Side-chain changes in a minibinder against a YkgJ family cysteine cluster protein

The target is a YkgJ family cysteine cluster protein from Paracoccaceae, possibly a single domain of it.

Target sequence: MAEVEIWDEDLCKACGACCDGSLFVQAKLADGEGILPDMEESFARNQRGFALPCPYFCETCTVYDIRPKICRTFGCELLAAVKDGAVPYTQALQAVGRLRTARAALATHLPDAANSVPTAEQRFAAGYRNYPDLAAFQADNAQTIAAIKEMQDATRPFTHGKNSATTM

Starting binder sequence: DELDRRFERRIRELERRIERAQDRLDRVDDELANFPDDGSPESDRAYFRLQRKANEIQREIFSLFLELFEVVEARRRARAQ

Predicted structure:
């Protein structure tokens, strides 16, 4: 049976949720910390970081051994739930797959869905003010709204862990 | 009519809740802008907690927009009767 530390590396290398902009618009940089050559420096939320999606995430992190400090120290709620034994590893993989599918679907409706503040979802939602009424906005944007809702549901395990499927 | 006025009141309430949540997010963004990062693990954990708080508020705002869209659709259907 793999050790928890080994599963940590395997799950997070393949997951990409912290790297692809699904959960965060940028990753923080420590004081004086440099960025890798293809990373884009970012000042979202008035903090120095590098923009997400990370250019080094391609199915896995291709620079795992030299990750910035924040990438080495962060653990999401899904990872915590797997480490606690509250969520089986196979369910964690299903959550990762669902999130990836949801993000891909969202990208077809909201290009540039990550990497800025306000987020693409927030900018989209505020756009209803450009319509004569909300019904017109909804009629034109039904698929986009559905994609955003599914993205929200798919992110819950990463922010709520063991409580994602059932509110206690 | 009275049904339509009920929908309108609900819409205004949702819009006020969205605005208040945006104000809360602005305050968290101010905390992030002034975040005293000293490079320690404790500082990193505090940063992540604050980022998670911002993300939770952003999710709240979007959930309120989804609810608003559903109420608007319900009013549209009621008007079509």
């Amino acid at each position: 049976m793999a050790e928890v530390e080994i599963w940590d590396e395997d799950l997070c290398k393949a997951c990409g949720a912290c790297c692809d902009g699904s959960l965060f618009v940028q990753a923080k940089l420590a004081d004086g910390e440099g960025i890798l050559p293809d990373m884009e420096e970012s000042f979202a939320r008035n903090q120095r970081g590098f923009a997400l999606p990370c250019p080094y995430f391609c199915e896995t992190c291709t620079v795992y051994d030299i990750r910035p400090k924040i990438c080495r120290t962060f653990g999401c709620e899904l990872l915590a739930a797997v480490k606690d034994g509250a969520v089986p590893y196979t369910q964690a993989l299903q959550a990762v797959g669902r999130l990836r599918t949801a993000r891909a679907a969202l990208a077809t409706h909201l290009p540039d869905a990550a990497n800025s503040v306000p987020t693409a979802e927030q900018r989209f939602a505020a756009g209803y003010r450009n319509y004569p009424d909300l019904a017109a906005f909804q009629a034109d944007n039904a698929q986009t709204i559905a994609a955003i809702k599914e993205m929200q549901d798919a992110t819950r395990p990463f922010t709520h862990g063991k409580n994602s499927a059932t509110t206690m | 009519d009275e049904l339509d006025r009920r929908f309108e009141r609900r819409i205004r309430e949702l819009e006020r809740r969205i605005e208040r949540a945006q104000d809360r997010l602005d305050r968290v963004d101010d905390e992030l802008a002034n975040f005293p990062d000293d490079g320690s693990p404790e500082s990193d954990r505090a940063y992540f907690r604050l980022q998670r708080k911002a993300n939770e508020i952003q999710r709240e705002i979007f959930s309120l927009f989804l609810e608003l869209f559903e109420v608007v659709e319900a009013r549209r259907r009621a008007r079509a009767q």

All structures and outcomes described here are predictions from a structural model, and none has been verified by measurement.

Relative to the starting binder, L32Y+A54E+Q58R+F65E is likely beneficial for binding. The pose shifts, and Y32 on the first helix rests against target R45, which leucine only grazed. On the second helix, E54 forms a salt bridge with that arginine, R58 meets target Q122, and E65 trades phenylalanine's contact with target A125 for contact with Y128 and a salt bridge to R129. Pairing acids with target arginines plausibly helps, although no single swap can be credited. This variant becomes the running best.

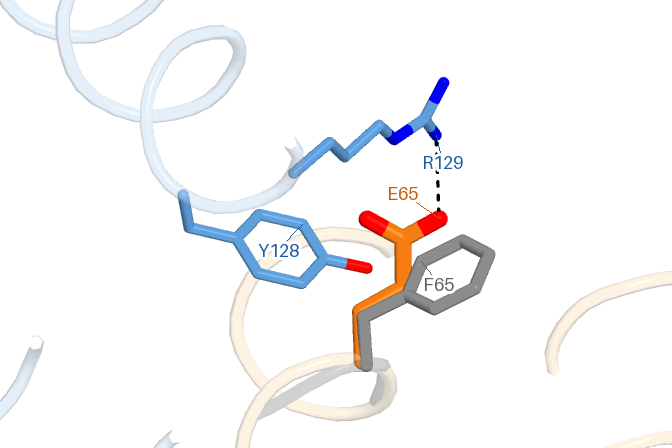
F65E near target Y128 and R129, with the old binder laid onto the new pose, the old side chain gray, the new one orange and target residues blue. The close-ups each come from a single predicted structure, whose polar contacts are dashed; a bond that most other predictions lack is treated as absent in the text.

Consider next Q22E, which is predicted to help binding. Neither glutamine nor glutamate at this first-helix position holds a steady contact with the target, so the contacts do not explain the gain. The swap is carried forward.

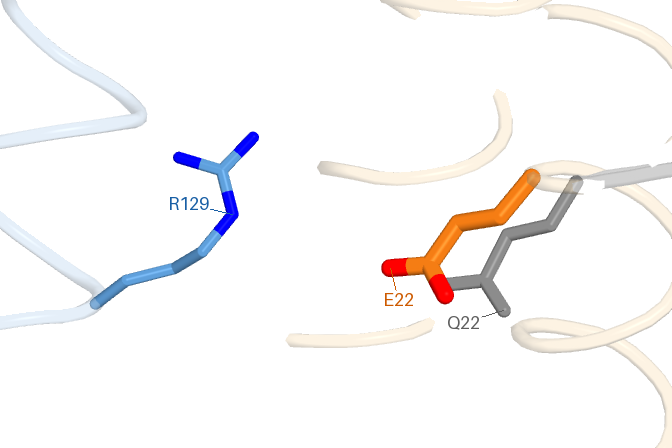
Q22E with target R129.

Introducing Y32L+Q51F+E65M+F69H brings a large decline in predicted binding. Binder L32 still touches target R45, but F51 cannot make glutamine's hydrogen bonds to the target backbone at V25 and Q26, and M65 gives up the salt bridge to R129. H69 adds hydrogen bonds around target L134 and Q138, yet puts a polar ring where phenylalanine met L134 and A135. The new bonds apparently do not offset the losses, and the variant is discarded.

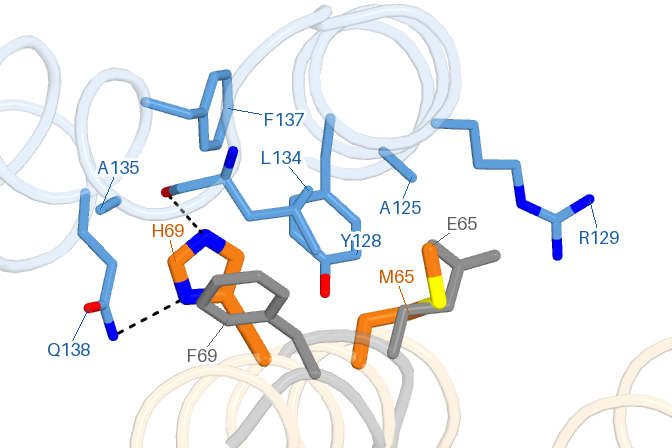
F69H and E65M among target residues including Y128, R129, L134 and Q138.

E56H+R58T+F69Y is expected to lower affinity sharply. On the binder, H56 loses the hydrogen bond to target H160, and the short T58 no longer reaches Q122. Y69 keeps phenylalanine's neighbors and adds hydrogen bonds to the target backbone at L134 and A135. The two lost contacts may outweigh these additions, or the hydroxyl may itself be costly. None of the swaps is kept.

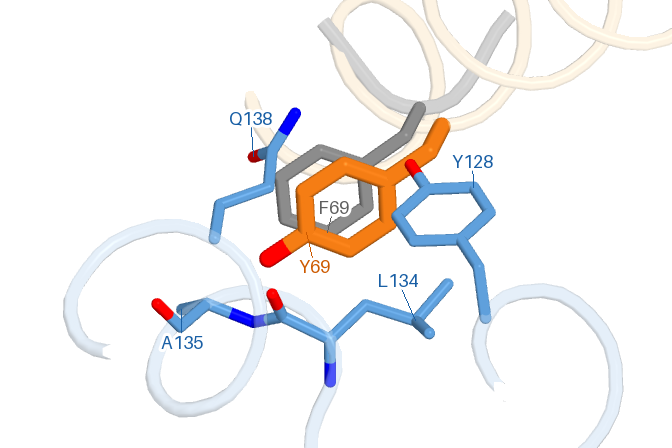
F69Y with target Y128, L134, A135 and Q138.

Against the running best, F62N+F69L is likely very detrimental to binding. Binder F62 lies against target F124, A125 and Y128, whereas asparagine makes only a hydrogen bond involving the backbone, with Y128. L69 stays near target L134 and Q138, exchanging A135 for F137. Removing both rings probably leaves too little nonpolar surface against the target's helices, and both phenylalanines stay.

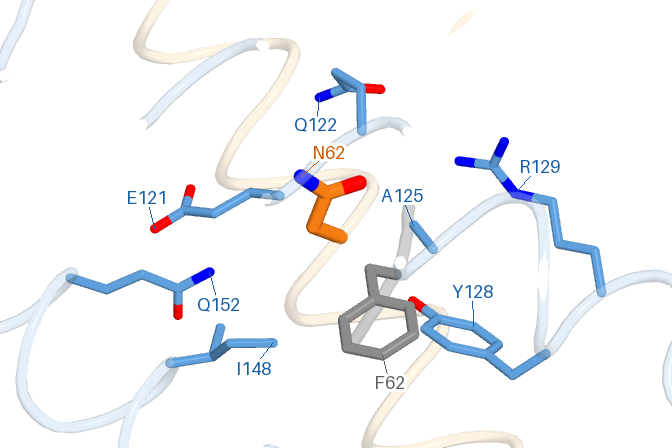
F62N among target residues including A125, Y128 and I148.

Turning to Y32L+R58Q, predicted binding suffers badly. The pair restores two starting residues, removing the tyrosine beside target R45 and the arginine beside Q122. The model finds no reliable placement for the binder, so new contacts cannot be read. At least one of Y32 and R58 appears important in this background, and both are retained.

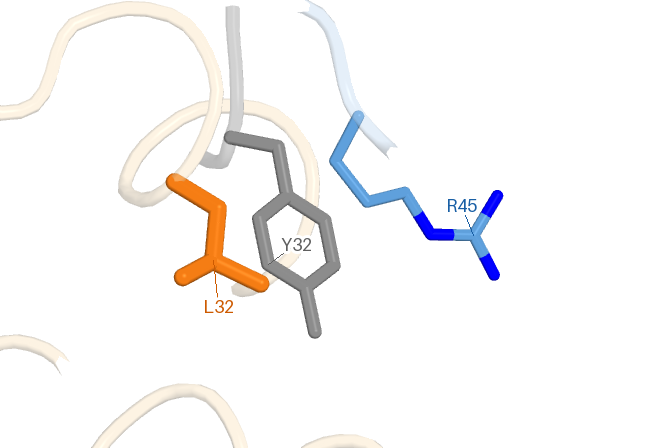
Y32L with target R45.

With Y32D+D44W+F62I comes a steep fall in predicted binding, and again the pose is uncertain. Binder D44 had formed a salt bridge with target K28 and a hydrogen bond with T73, and bulky, uncharged tryptophan is a poor chemical substitute. The rings at binder positions 32 and 62 also disappear, so the cause cannot be isolated. The running best stands.

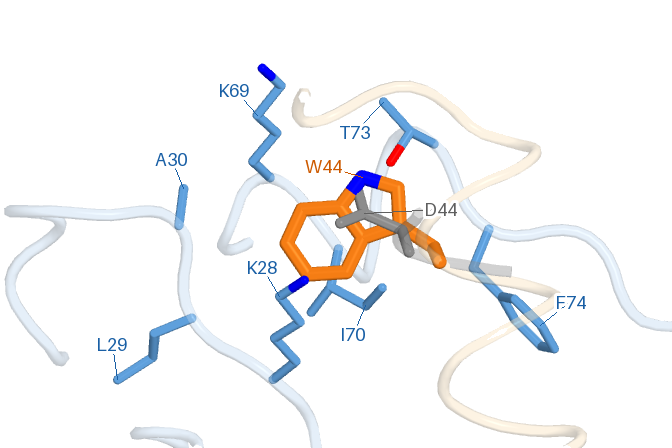
D44W among target residues including K28, K69, I70 and T73.

E56R alone is expected to reduce affinity greatly. It reverses the charge of a second-helix residue that hydrogen-bonds to target H160. Losing that bond may contribute, but without a dependable pose the explanation remains open. The variant is set aside.

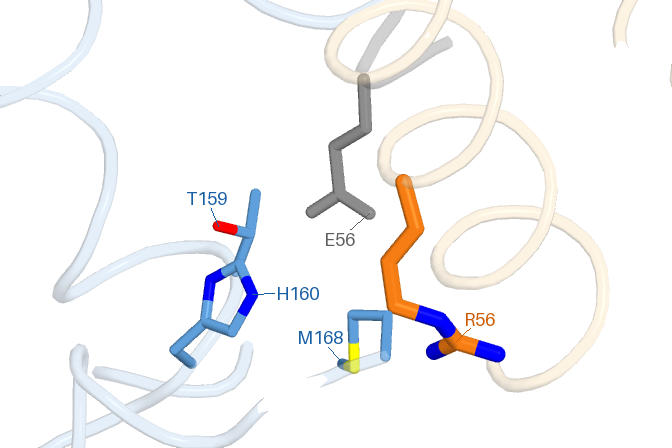
E56R with target T159, H160 and M168.

Y32I+Q51L+E65R is likely far less favorable for binding than the running best. In a shifted pose, binder I32 leaves target R45 and makes a backbone hydrogen bond with Q47. L51 still touches target F24 but loses the bonds to the V25 and Q26 backbone. R65 places a positive charge near target R129, plausibly turning attraction into repulsion. These swaps are dropped.

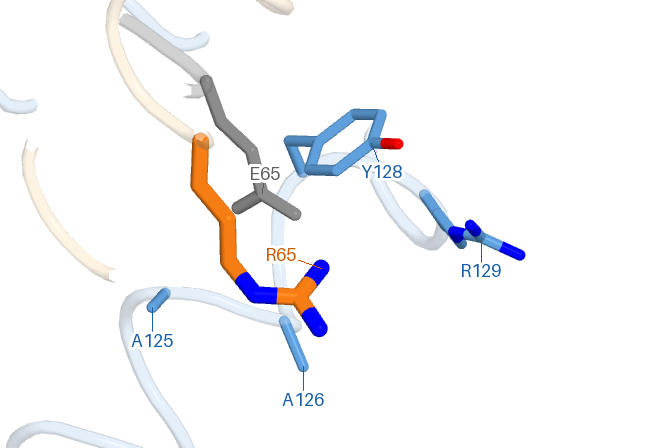
E65R with target A125, A126, Y128 and R129.

The next variant is A33I+D37E+E65M+E70D, for which predicted binding hardly changes. Binder I33 engages target R45 and N46, E37 preserves the loop's salt bridge to K28, and D70 loses only a marginal contact with Q138. M65 settles against target A125 and Y128, while the pose shifts so that binder E22 takes over the salt bridge to R129. Gains seem to balance losses, which include binder F48's contact with target F24, and the running best is unchanged.

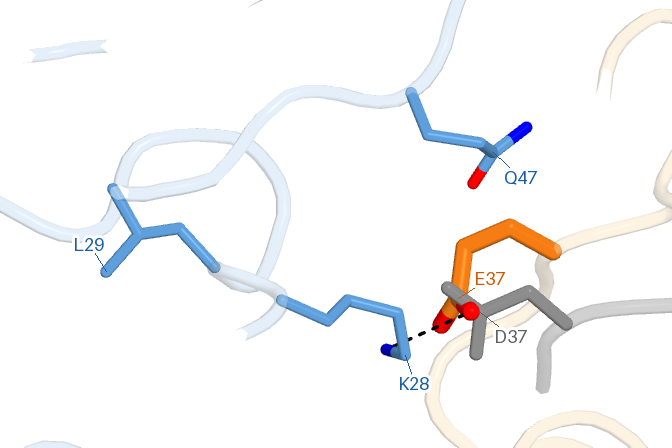
D37E with target K28, L29 and Q47.

Introducing A33D+Q51V+E65Y gives a decline in predicted binding. Binder D33 only brushes target R45 and N46, and V51 keeps F24 but forfeits glutamine's hydrogen bonds. Y65 covers target A125, A126 and Y128 at the expense of the R129 salt bridge, and the pose moves. The lost polar contacts may account for the decline, and the variant is not adopted.

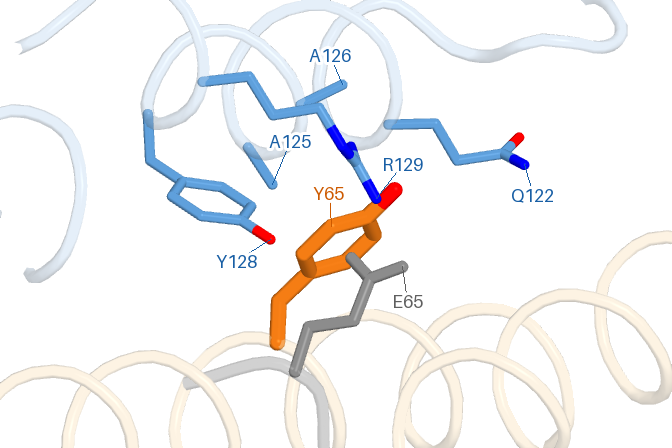
E65Y among target residues including A125, A126, Y128 and R129.

D44L+R59M+F62Y+E65S is expected to weaken affinity severely. It removes the binder charges that paired with target K28, E121 and R129, and adds a hydroxyl to the ring facing F124, A125 and Y128. No trustworthy pose emerges, so the lost salt bridges are only a plausible cause. Nothing is carried forward.

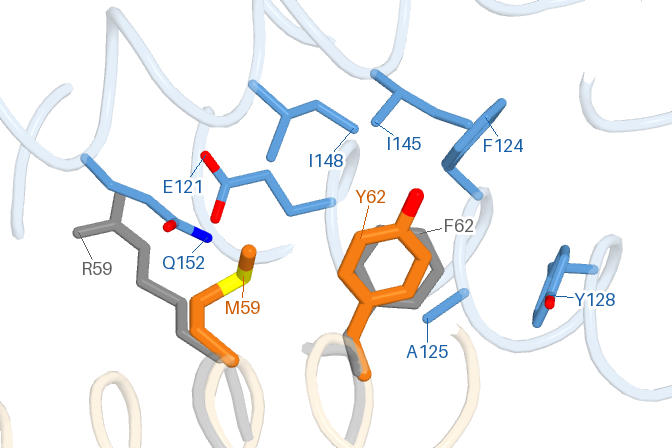
F62Y and R59M near target E121, F124, A125 and Y128, with the variant laid onto the earlier design's pose.

Relative to the running best, E56R+E65L is likely beneficial for binding. Binder R56 has no steady contact, and the bond to target H160 is gone. L65 lies against target A125 and Y128, and in the shifted pose binder E22 pairs with R129 and D29 with R45. Since E56R alone fares so poorly, the rescue can be assigned to E65L. Leucine probably suits this nonpolar patch while another acid serves the arginine, although methionine made similar contacts in a variant that gained nothing. Both swaps enter the running best.

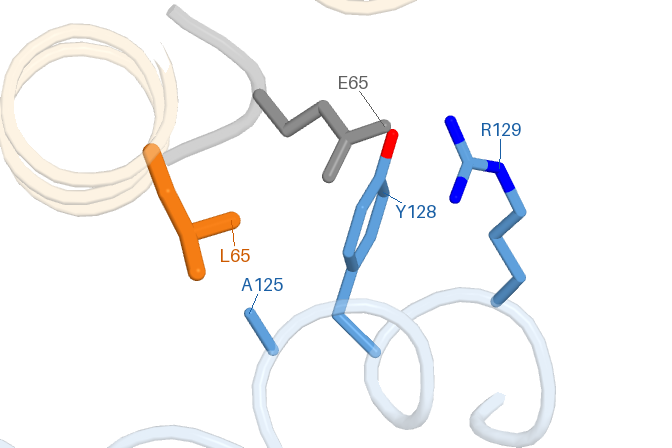
E65L with target A125, Y128 and R129.

Consider now Y32F+F48V+E54N, which is predicted to hurt binding. Binder F32 moves from target R45 and Q47 to Q26, and neutral N54 loses the salt bridge to R45. The smaller V48 keeps target F74 but no longer reaches I70. A looser hold on R45 and thinner nonpolar contact may both contribute, and the swaps are rejected.

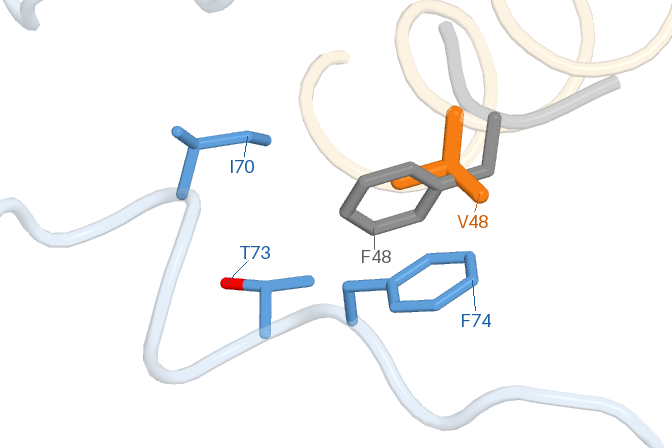
F48V with target I70, T73 and F74.

Introducing A33N alone lowers predicted binding. At the end of the binder's first helix, asparagine touches target R45 and makes a backbone hydrogen bond with N46, but alanine's backbone-to-backbone bond with R45 disappears. Binder D37 also loses close contact with target K28, and R58 its hydrogen bond to T119. These losses may outweigh the new contacts, and the running best stays as it is.

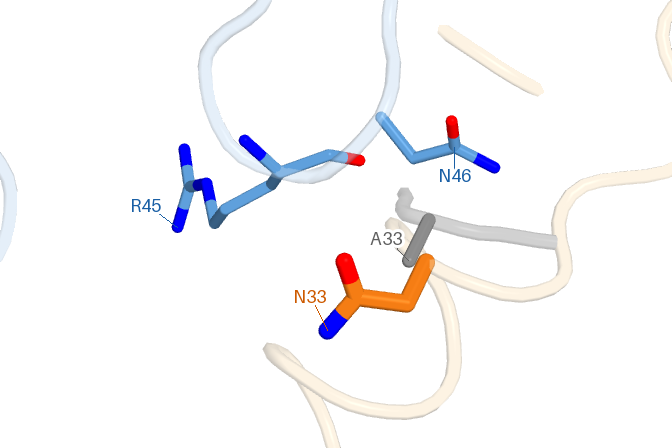
A33N with target R45 and N46.

E15Q+A33N+F62L is expected to raise affinity. Binder Q15 rests on target Y128, which glutamate scarcely reached. L62 keeps target I148 and Q152 and exchanges I145 and K149 for E121. This time N33 retains the backbone-to-backbone bond with target R45 alongside its new contacts. Because A33N alone is unfavorable, the gain presumably depends on one or both of its companions. All three swaps are kept.

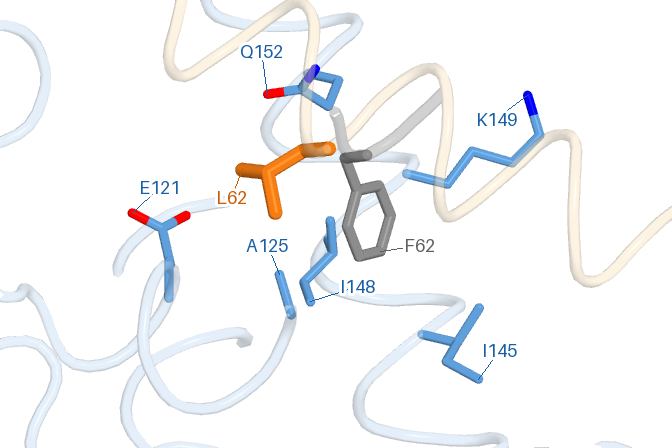
F62L among target residues including E121, I148 and Q152.

This last variant is the best overall, with a confidently modelled interface and far better predicted binding than the start. It differs from the starting binder by E15Q+Q22E+L32Y+A33N+A54E+E56R+Q58R+F62L+F65L.

Final binder sequence: DELDRRFERRIRELQRRIERAEDRLDRVDDEYNNFPDDGSPESDRAYFRLQRKENRIRREILSLLLELFEVVEARRRARAQ

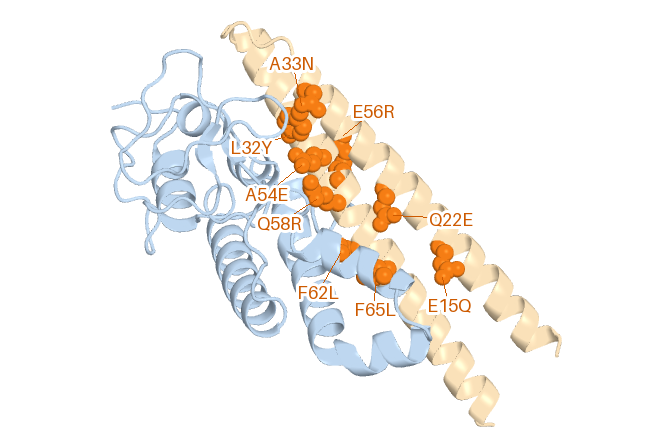
The whole final complex, with the target pale blue, the binder pale orange and side chains that differ from the start as orange spheres.

The predictions favor a binder that meets the target's basic residues with acids: D29 and E54 for target R45, D37 and D44 for K28, D44 also for K69, and E22 for R129. They also favor tyrosine at binder position 32, beside target R45 and Q47, glutamine at 51, where it can bond to the target backbone, and arginine at 58, reaching Q122.

The rest of the interface is carried largely by nonpolar side chains on the binder's second helix. F48 covers target I70 and F74, L62 meets I148, L65 lies on F124, A125 and Y128, and F69 sits among L134, F137 and I145. Leucine serves at 62 and 65 in the final design, whereas every variant replacing F69 fares much worse, although always with other swaps present.

The predictions argue against a positive charge at binder position 65 near target R129, polar residues at 62, and the removal of Y32, D44 or Q51, though this evidence comes from combined swaps. E56R and A33N are each unfavorable alone, and are supported only in the company of the swaps with which they were kept.